The target is the phage gp6-like head-tail connector protein from Bacilli.

Target sequence: MEQELLIEFKNRMHISHSAEDANLLMIIKASVDDIKHKCSLATLEDNNRAIELVLERSRYVYNDSVEFFDENFRSQLTSVGLESVLGGFADETKV

Starting nanobody, numbered sequentially along the chain: QVQLQESGGGLVQPGGSLRLSCAASGFTFSYNQMSWVRQAPGEGREWVSDIDYETGRTFYADSVKGRFTIARDNVKNTLYLLMDSLKSDDTAVYYCARIELSPDTGRITEVHWGQGTQVTVSS

Backbone model:
Amino acid sequence: MEQELLIEFKNRMHISHSAEDANLLMIIKASVDDIKHKCSLATLEDNNRAIELVLERSRYVYNDSVEFFDENFRSQLTSVGLESVLGGFADETKV
Amino acid sequence: QVQLQESGGGLVQPGGSLRLSCAASGFTFSYNQMSWVRQAPGEGREWVSDIDYETGRTFYADSVKGRFTIARDNVKNTLYLLMDSLKSDDTAVYYCARIELSPDTGRITEVHWGQGTQVTVSS
């Protein structure tokens, strides 16, 4: 998972060298943890929207802009988190 | 007491249109993330659309993009979903949701639901 994310991240950022791979992997691991926490996810597998959020957060960290990520992606974080919560709360529809 | 009441559902032919409303009370509507979610027969709940409470930016699931429009009226405390070009796959109970977020982490801490309104697209 995380190594595959590193490859995809480098492709999107147009990074062709490996000199930063250890640092990029640390950024990605932090983003994975953050998105799983905010969206109440046990895993990112088969969740393409959560994976996009990991890559977007990692881009914000890489560009020294992570303090703006939550605000700029509030709705996407909310919708991914809501779908995860719905998987656990499908029976909580009663008034 | 938080209350959400959906209305505007019904039976419509394919290609038709409906406007759903969600009347909200018991909280400060203008400061809250609001979403539409639907549940088709025999399925789990599926997110449909969000509107950002601060910026007004709108977001849609791929399955409805270009056909549905979310709107909110902060004076009337009402959330809307305008549905055009309806297809049989849109048949579902549609729920309005208030999403509480932690101010510290942005994590969902609570979701308040309406009763839902049935939308049936059938010839």

Every structure and every effect on binding described here is a computed prediction, not a measurement.

What does V111I, in the nanobody's CDR3, do to the complex?

Result: It is predicted to stabilize the complex, and this design becomes the parent sequence, on which further changes are made. Both valine and isoleucine rest against the target's Leu82. The extra carbon probably lets the side chain cover that hydrophobic residue more fully.

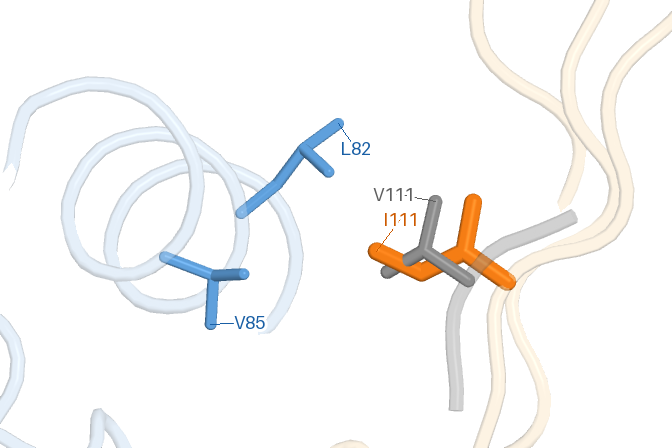
V111I beside target Leu82 and Val85, with the old side chain in gray, the new one in orange and target residues in blue. Each close-up shows one of several predicted models, with close polar atoms joined by dashes; the text follows the consensus of the predictions, so the two can differ.

How does the calculation judge S35V + D52W, in CDR1 and CDR2?

Result: The pair is strongly disfavored and is not kept. In the parent sequence, Ser35 grazes the target's Leu82 and Asp52 forms a salt bridge with its Arg74. The new design cannot be placed reliably on the target. Replacing a small acid with a bulky indole may be the trouble, but the two changes are not tested apart.

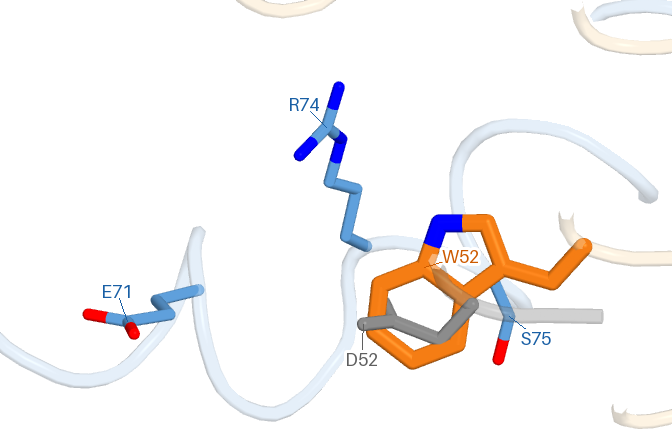
D52W with target Glu71, Arg74 and Ser75.

What follows from F59N + I111M, in CDR2 and CDR3?

Result: The predicted effect is negative, so the parent sequence stands. Its Phe59 lies against target Ser75 and Gln76, and its Ile111 against Leu82. With the changes, the binding arrangement becomes uncertain. Asparagine lacks the broad face of a ring and methionine is more flexible than isoleucine, so either could loosen the fit.

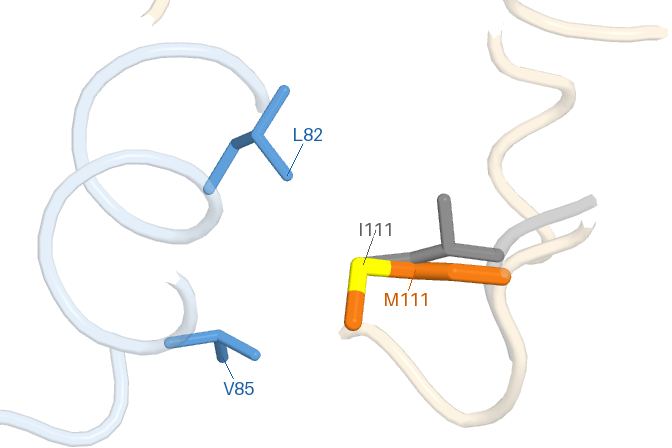
I111M near target Leu82 and Val85.

Does S102D, which adds a negative charge to CDR3, make a difference?

Result: The predicted effect is neutral, and Ser102 stays. Neither serine nor aspartate keeps a lasting contact with the target, which probably leaves the charge with little to attract or repel.

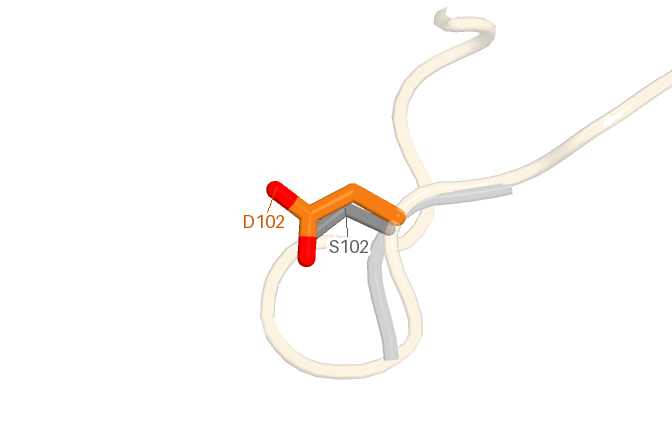
S102D, with no target residue close enough to be drawn.

What happens when I108N puts an amide into CDR3?

Result: The change is predicted to destabilize the complex greatly and is dropped. Ile108 covers target Gly81 and Leu82, whereas the asparagine design finds no dependable position. A glycine in a helix leaves a shallow hollow for a nonpolar side chain to fill. An amide there would probably give up water without gaining good hydrogen bonds.

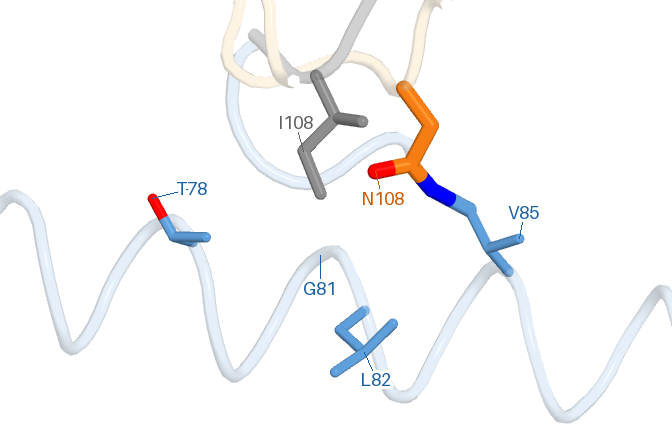
I108N among target Thr78, Gly81, Leu82 and Val85.

How do D50E + F59Y, both in CDR2, fare together?

Result: The calculation strongly disfavors them, and neither is retained. Asp50 sits just within reach of target Ser75, Thr78 and Ser79, while Phe59 leans on Ser75 and Gln76. The new complex is too uncertain to yield contacts. Each change keeps the general chemistry but enlarges the side chain, so crowding against this helix is a possible cause.

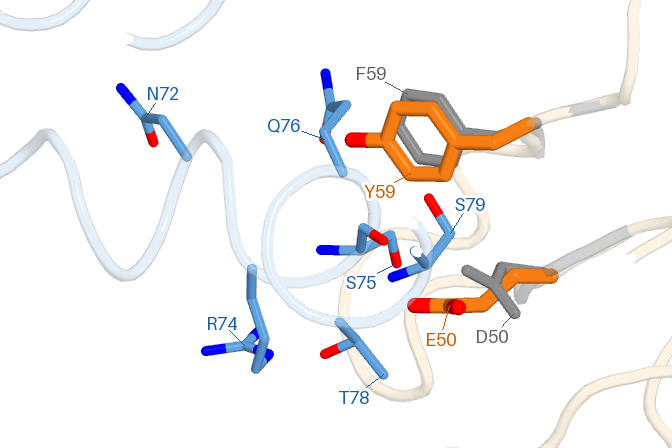
D50E + F59Y laid onto the parent sequence's pose, near target Ser75, Gln76, Thr78 and Ser79.

What is the effect of T105Y in CDR3?

Result: It is predicted to destabilize the complex, so Thr105 remains. The threonine brushes target His37 and Lys38, while the tyrosine only skims Asp70. Nearby, the nanobody's Arg107 loses its hydrogen bond to target Ser40. The larger ring seems to disturb the loop while adding little packing of its own.

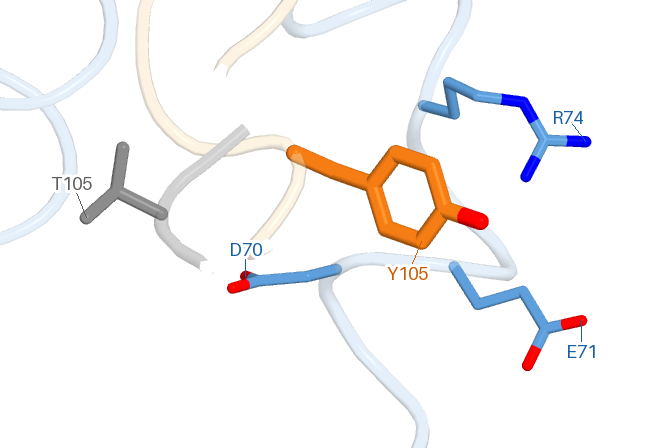
T105Y with target Asp70, Glu71 and Arg74, the old binder laid onto the new pose.

What comes of S30N + E54N, in CDR1 and CDR2?

Result: Predicted stability is essentially unchanged, and the parent sequence is kept. Position 30 has no regular partner before or after. Glu54 forms a salt bridge with target Arg74 but sits near the like-charged Glu71, which Asn54 merely grazes. The nanobody's Asp52 and Tyr53 also lose their contacts with Arg74. Relief of repulsion may offset these losses, or those contacts may be worth little.

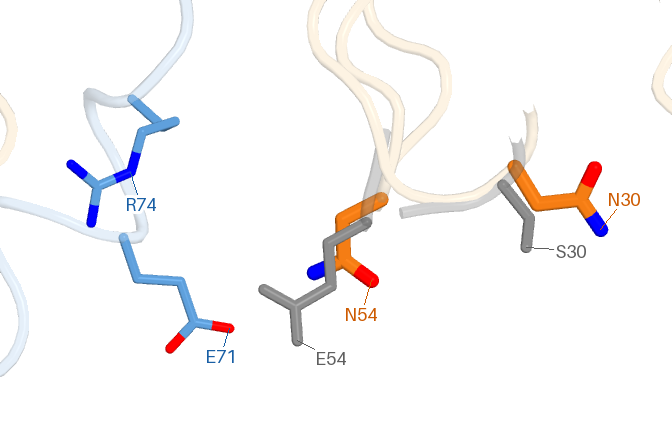
S30N + E54N with target Glu71 and Arg74.

How does the complex respond to Y53W + L101V, in CDR2 and CDR3?

Result: The predicted effect is large and positive, making this design the parent sequence. Tyr53 and Leu101 both lean on target Arg74. After the changes, Trp53 has no stable contact and Val101 rests on target Thr78.

The nanobody's Gln33 also moves to Thr78, giving up Arg74 and a hydrogen bond to Ser75. Its Asp50 now presses against and hydrogen-bonds to target Ser79, which its Trp47 releases. The gain may come from this reseating along the helix, though neither change can be credited alone.

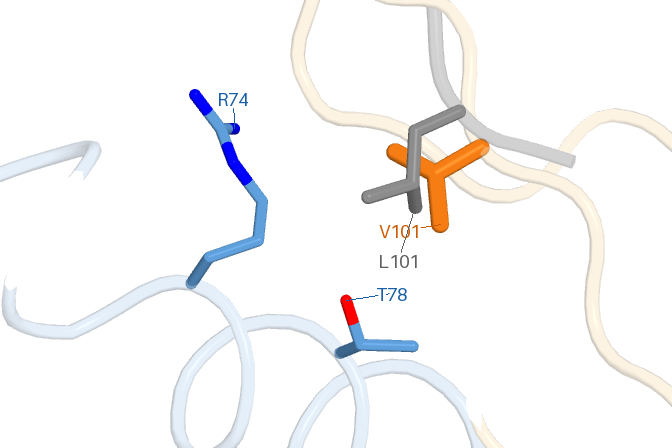
L101V with target Arg74 and Thr78.

What does D50E do by itself in this parent sequence?

Result: It is strongly disfavored by the calculation, and Asp50 stays. The aspartate fits against target Ser79 and hydrogen-bonds to it, but glutamate yields no trustworthy model of the complex. Since the charge is the same, the extra methylene probably overshoots the serine or crowds the interface.

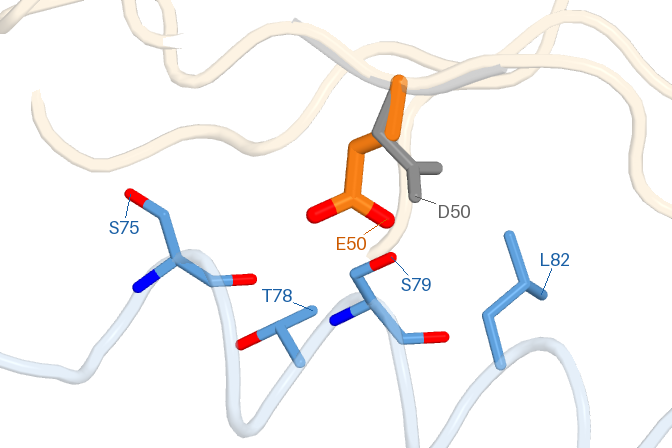
D50E laid onto the parent sequence's pose, with target Ser75, Thr78, Ser79 and Leu82.

What is predicted for F59R + G106S, in CDR2 and CDR3?

Result: The predicted effect is strongly negative, and both changes are discarded. Phe59 spans target Ser75, Gln76 and Ser79, and Gly106 lightly touches Lys38. Where the new design sits is unresolved. A flexible, charged arginine may be a poor substitute for a flat ring on this uncharged patch, although serine could also restrict the CDR3 loop.

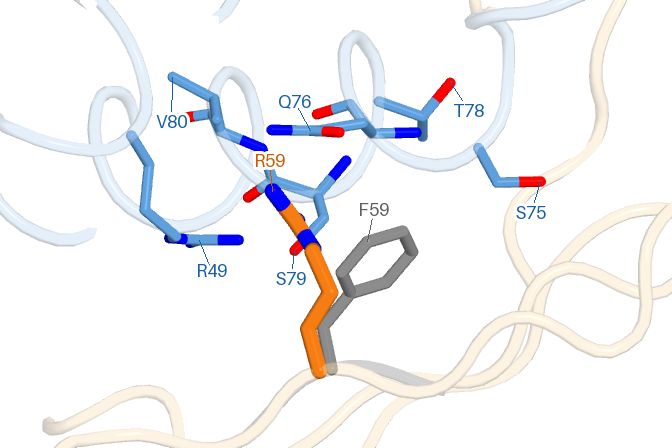
F59R laid onto the parent sequence's pose, near target Arg49, Ser75, Gln76 and Ser79.

How does the CDR2 pair D50P + F59Y compare with the parent sequence?

Result: It is predicted to destabilize the complex severely and is set aside. Asp50 and Phe59 both meet target Ser79, and no reliable contacts can be assigned to their replacements. Proline cannot make the aspartate's hydrogen bond and may distort the strand. Tyrosine again comes with a change at position 50, so its own effect is unknown.

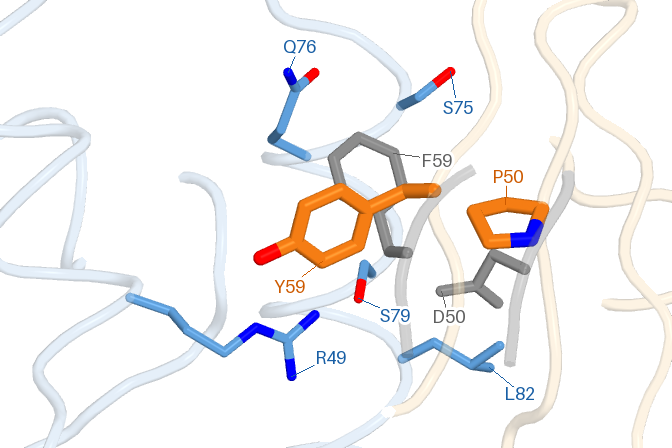
D50P + F59Y with target Arg49, Ser75, Gln76, Ser79 and Leu82.

What happens with D50E + R107Y, in CDR2 and CDR3?

Result: This design is heavily disfavored by the calculation and goes no further. In the parent sequence, Asp50 bonds to target Ser79, while Arg107 lies along His37 and Lys38 and hydrogen-bonds to Ser40 and the His37 backbone. The new design has no well-defined placement. D50E alone already has a large negative predicted effect, so the tyrosine's share is unclear.

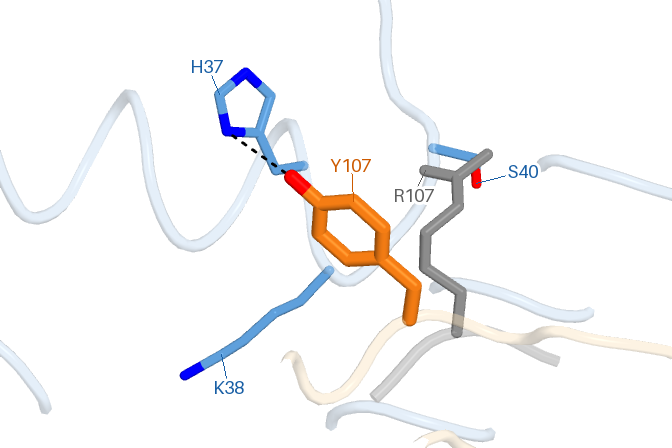
R107Y beside target His37, Lys38 and Ser40.

What do Q33R + R57E, in CDR1 and CDR2, do to the interface?

Result: Their predicted effect is large and negative, leaving the parent sequence in place. Gln33 rests on target Thr78, whereas Arg33 also reaches Leu82 and Ser75, hydrogen-bonding to the serine's side chain and backbone. Arg57 bonds to the backbone of target Asn72, but Glu57 only brushes Ser75.

Elsewhere, the nanobody's Asp50 gains contact with Leu82, but its Ile99 and Val101 come off Thr78 and its Asp52 comes off Ser75. The new contacts may therefore come at the price of more useful packing.

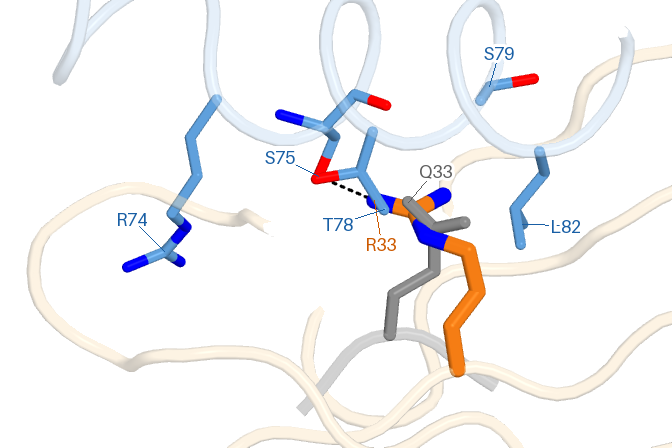
Q33R among target Arg74, Ser75, Thr78, Ser79 and Leu82.

How does R107Q, which removes a charge from CDR3, turn out?

Result: The calculation disfavors it, so Arg107 is retained. Glutamine preserves the packing against target His37 and Lys38 and the bond to the His37 backbone, but loses the hydrogen bond to Ser40. The same bond disappears with T105Y, suggesting that arginine's long reach matters, though its charge may also contribute.

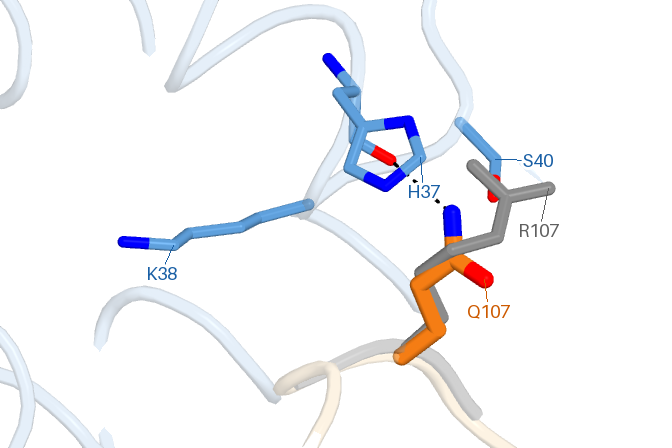
R107Q with target His37, Lys38 and Ser40.

What is the outcome of R57Q + G106L, in CDR2 and CDR3?

Result: The pair is predicted to stabilize the complex and joins the parent sequence. Gln57 gives up the arginine's bond to the backbone of target Asn72 and only skims Ser75. Where Gly106 hardly reaches target Lys38, Leu106 settles against both Lys38 and Asp70. Leucine can cover the nonpolar stems of such charged residues, a plausible source of the gain, although it is not tested alone.

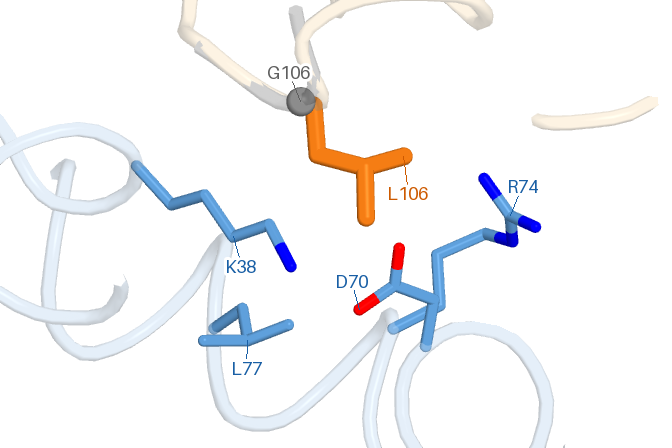
G106L with target Lys38, Asp70, Arg74 and Leu77.

What does I99W, near the base of CDR3, do?

Result: The predicted effect is negative, and Ile99 stays. Isoleucine contacts target Thr78 and Leu82, while tryptophan leaves Thr78 to cover Leu82, Val85 and Leu86. The nanobody's Ile108 loses Thr78 too, although its Gln33 and Gln57 gain contacts with Ser75 and its Asp50 with Leu82. As with Q33R + R57E, new contacts appear not to repay lost packing around Thr78.

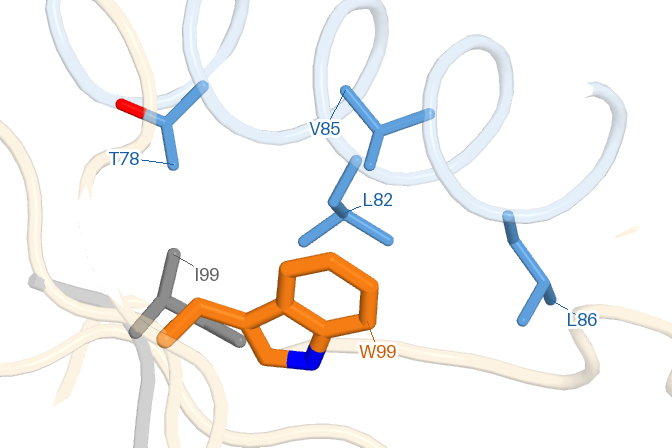
I99W beside target Thr78, Leu82, Val85 and Leu86.

The best design overall carries V111I + Y53W + L101V + R57Q + G106L. The calculation strongly favors it over the starting nanobody and models its interface with confidence.

Final sequence: QVQLQESGGGLVQPGGSLRLSCAASGFTFSYNQMSWVRQAPGEGREWVSDIDWETGQTFYADSVKGRFTIARDNVKNTLYLLMDSLKSDDTAVYYCARIEVSPDTLRITEIHWGQGTQVTVSS

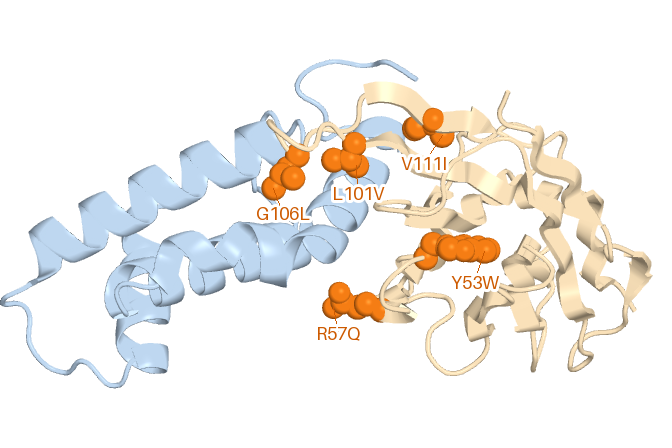
The whole final complex, with the target in pale blue, the nanobody in pale orange and side chains that differ from the start as orange spheres.

Against this target, the predictions favor close nonpolar packing along the helix face from Thr78 to Leu86. The nanobody's Ile99, Val101 and Ile108 gather around target Thr78 together with its Gln33, and the two isoleucines also cover Leu82. Isoleucine is preferred to valine at nanobody position 111. Framework residues extend the surface, with Val37 and Trp113 on target Leu86, and Trp47 on Arg49, Leu82 and Glu83.

Around this core, the favored polar side chains are those of the appropriate length: a short Asp50 for target Ser79 and a long Arg107 for target Ser40 and the His37 backbone. The best design also has Asp52 bonded to target Ser75, Phe59 across Ser75, Gln76 and Ser79, and Leu106 against Lys38 and Asp70, though evidence for these positions comes only from paired changes. Contacts with target Arg74 appear dispensable.

The predictions argue against lengthening the nanobody's Asp50, putting an amide in place of Ile108 or Arg107, and adding large aromatic rings at positions 99 or 105. They also disfavor designs that gain contacts elsewhere while pulling CDR3 off the target's Thr78.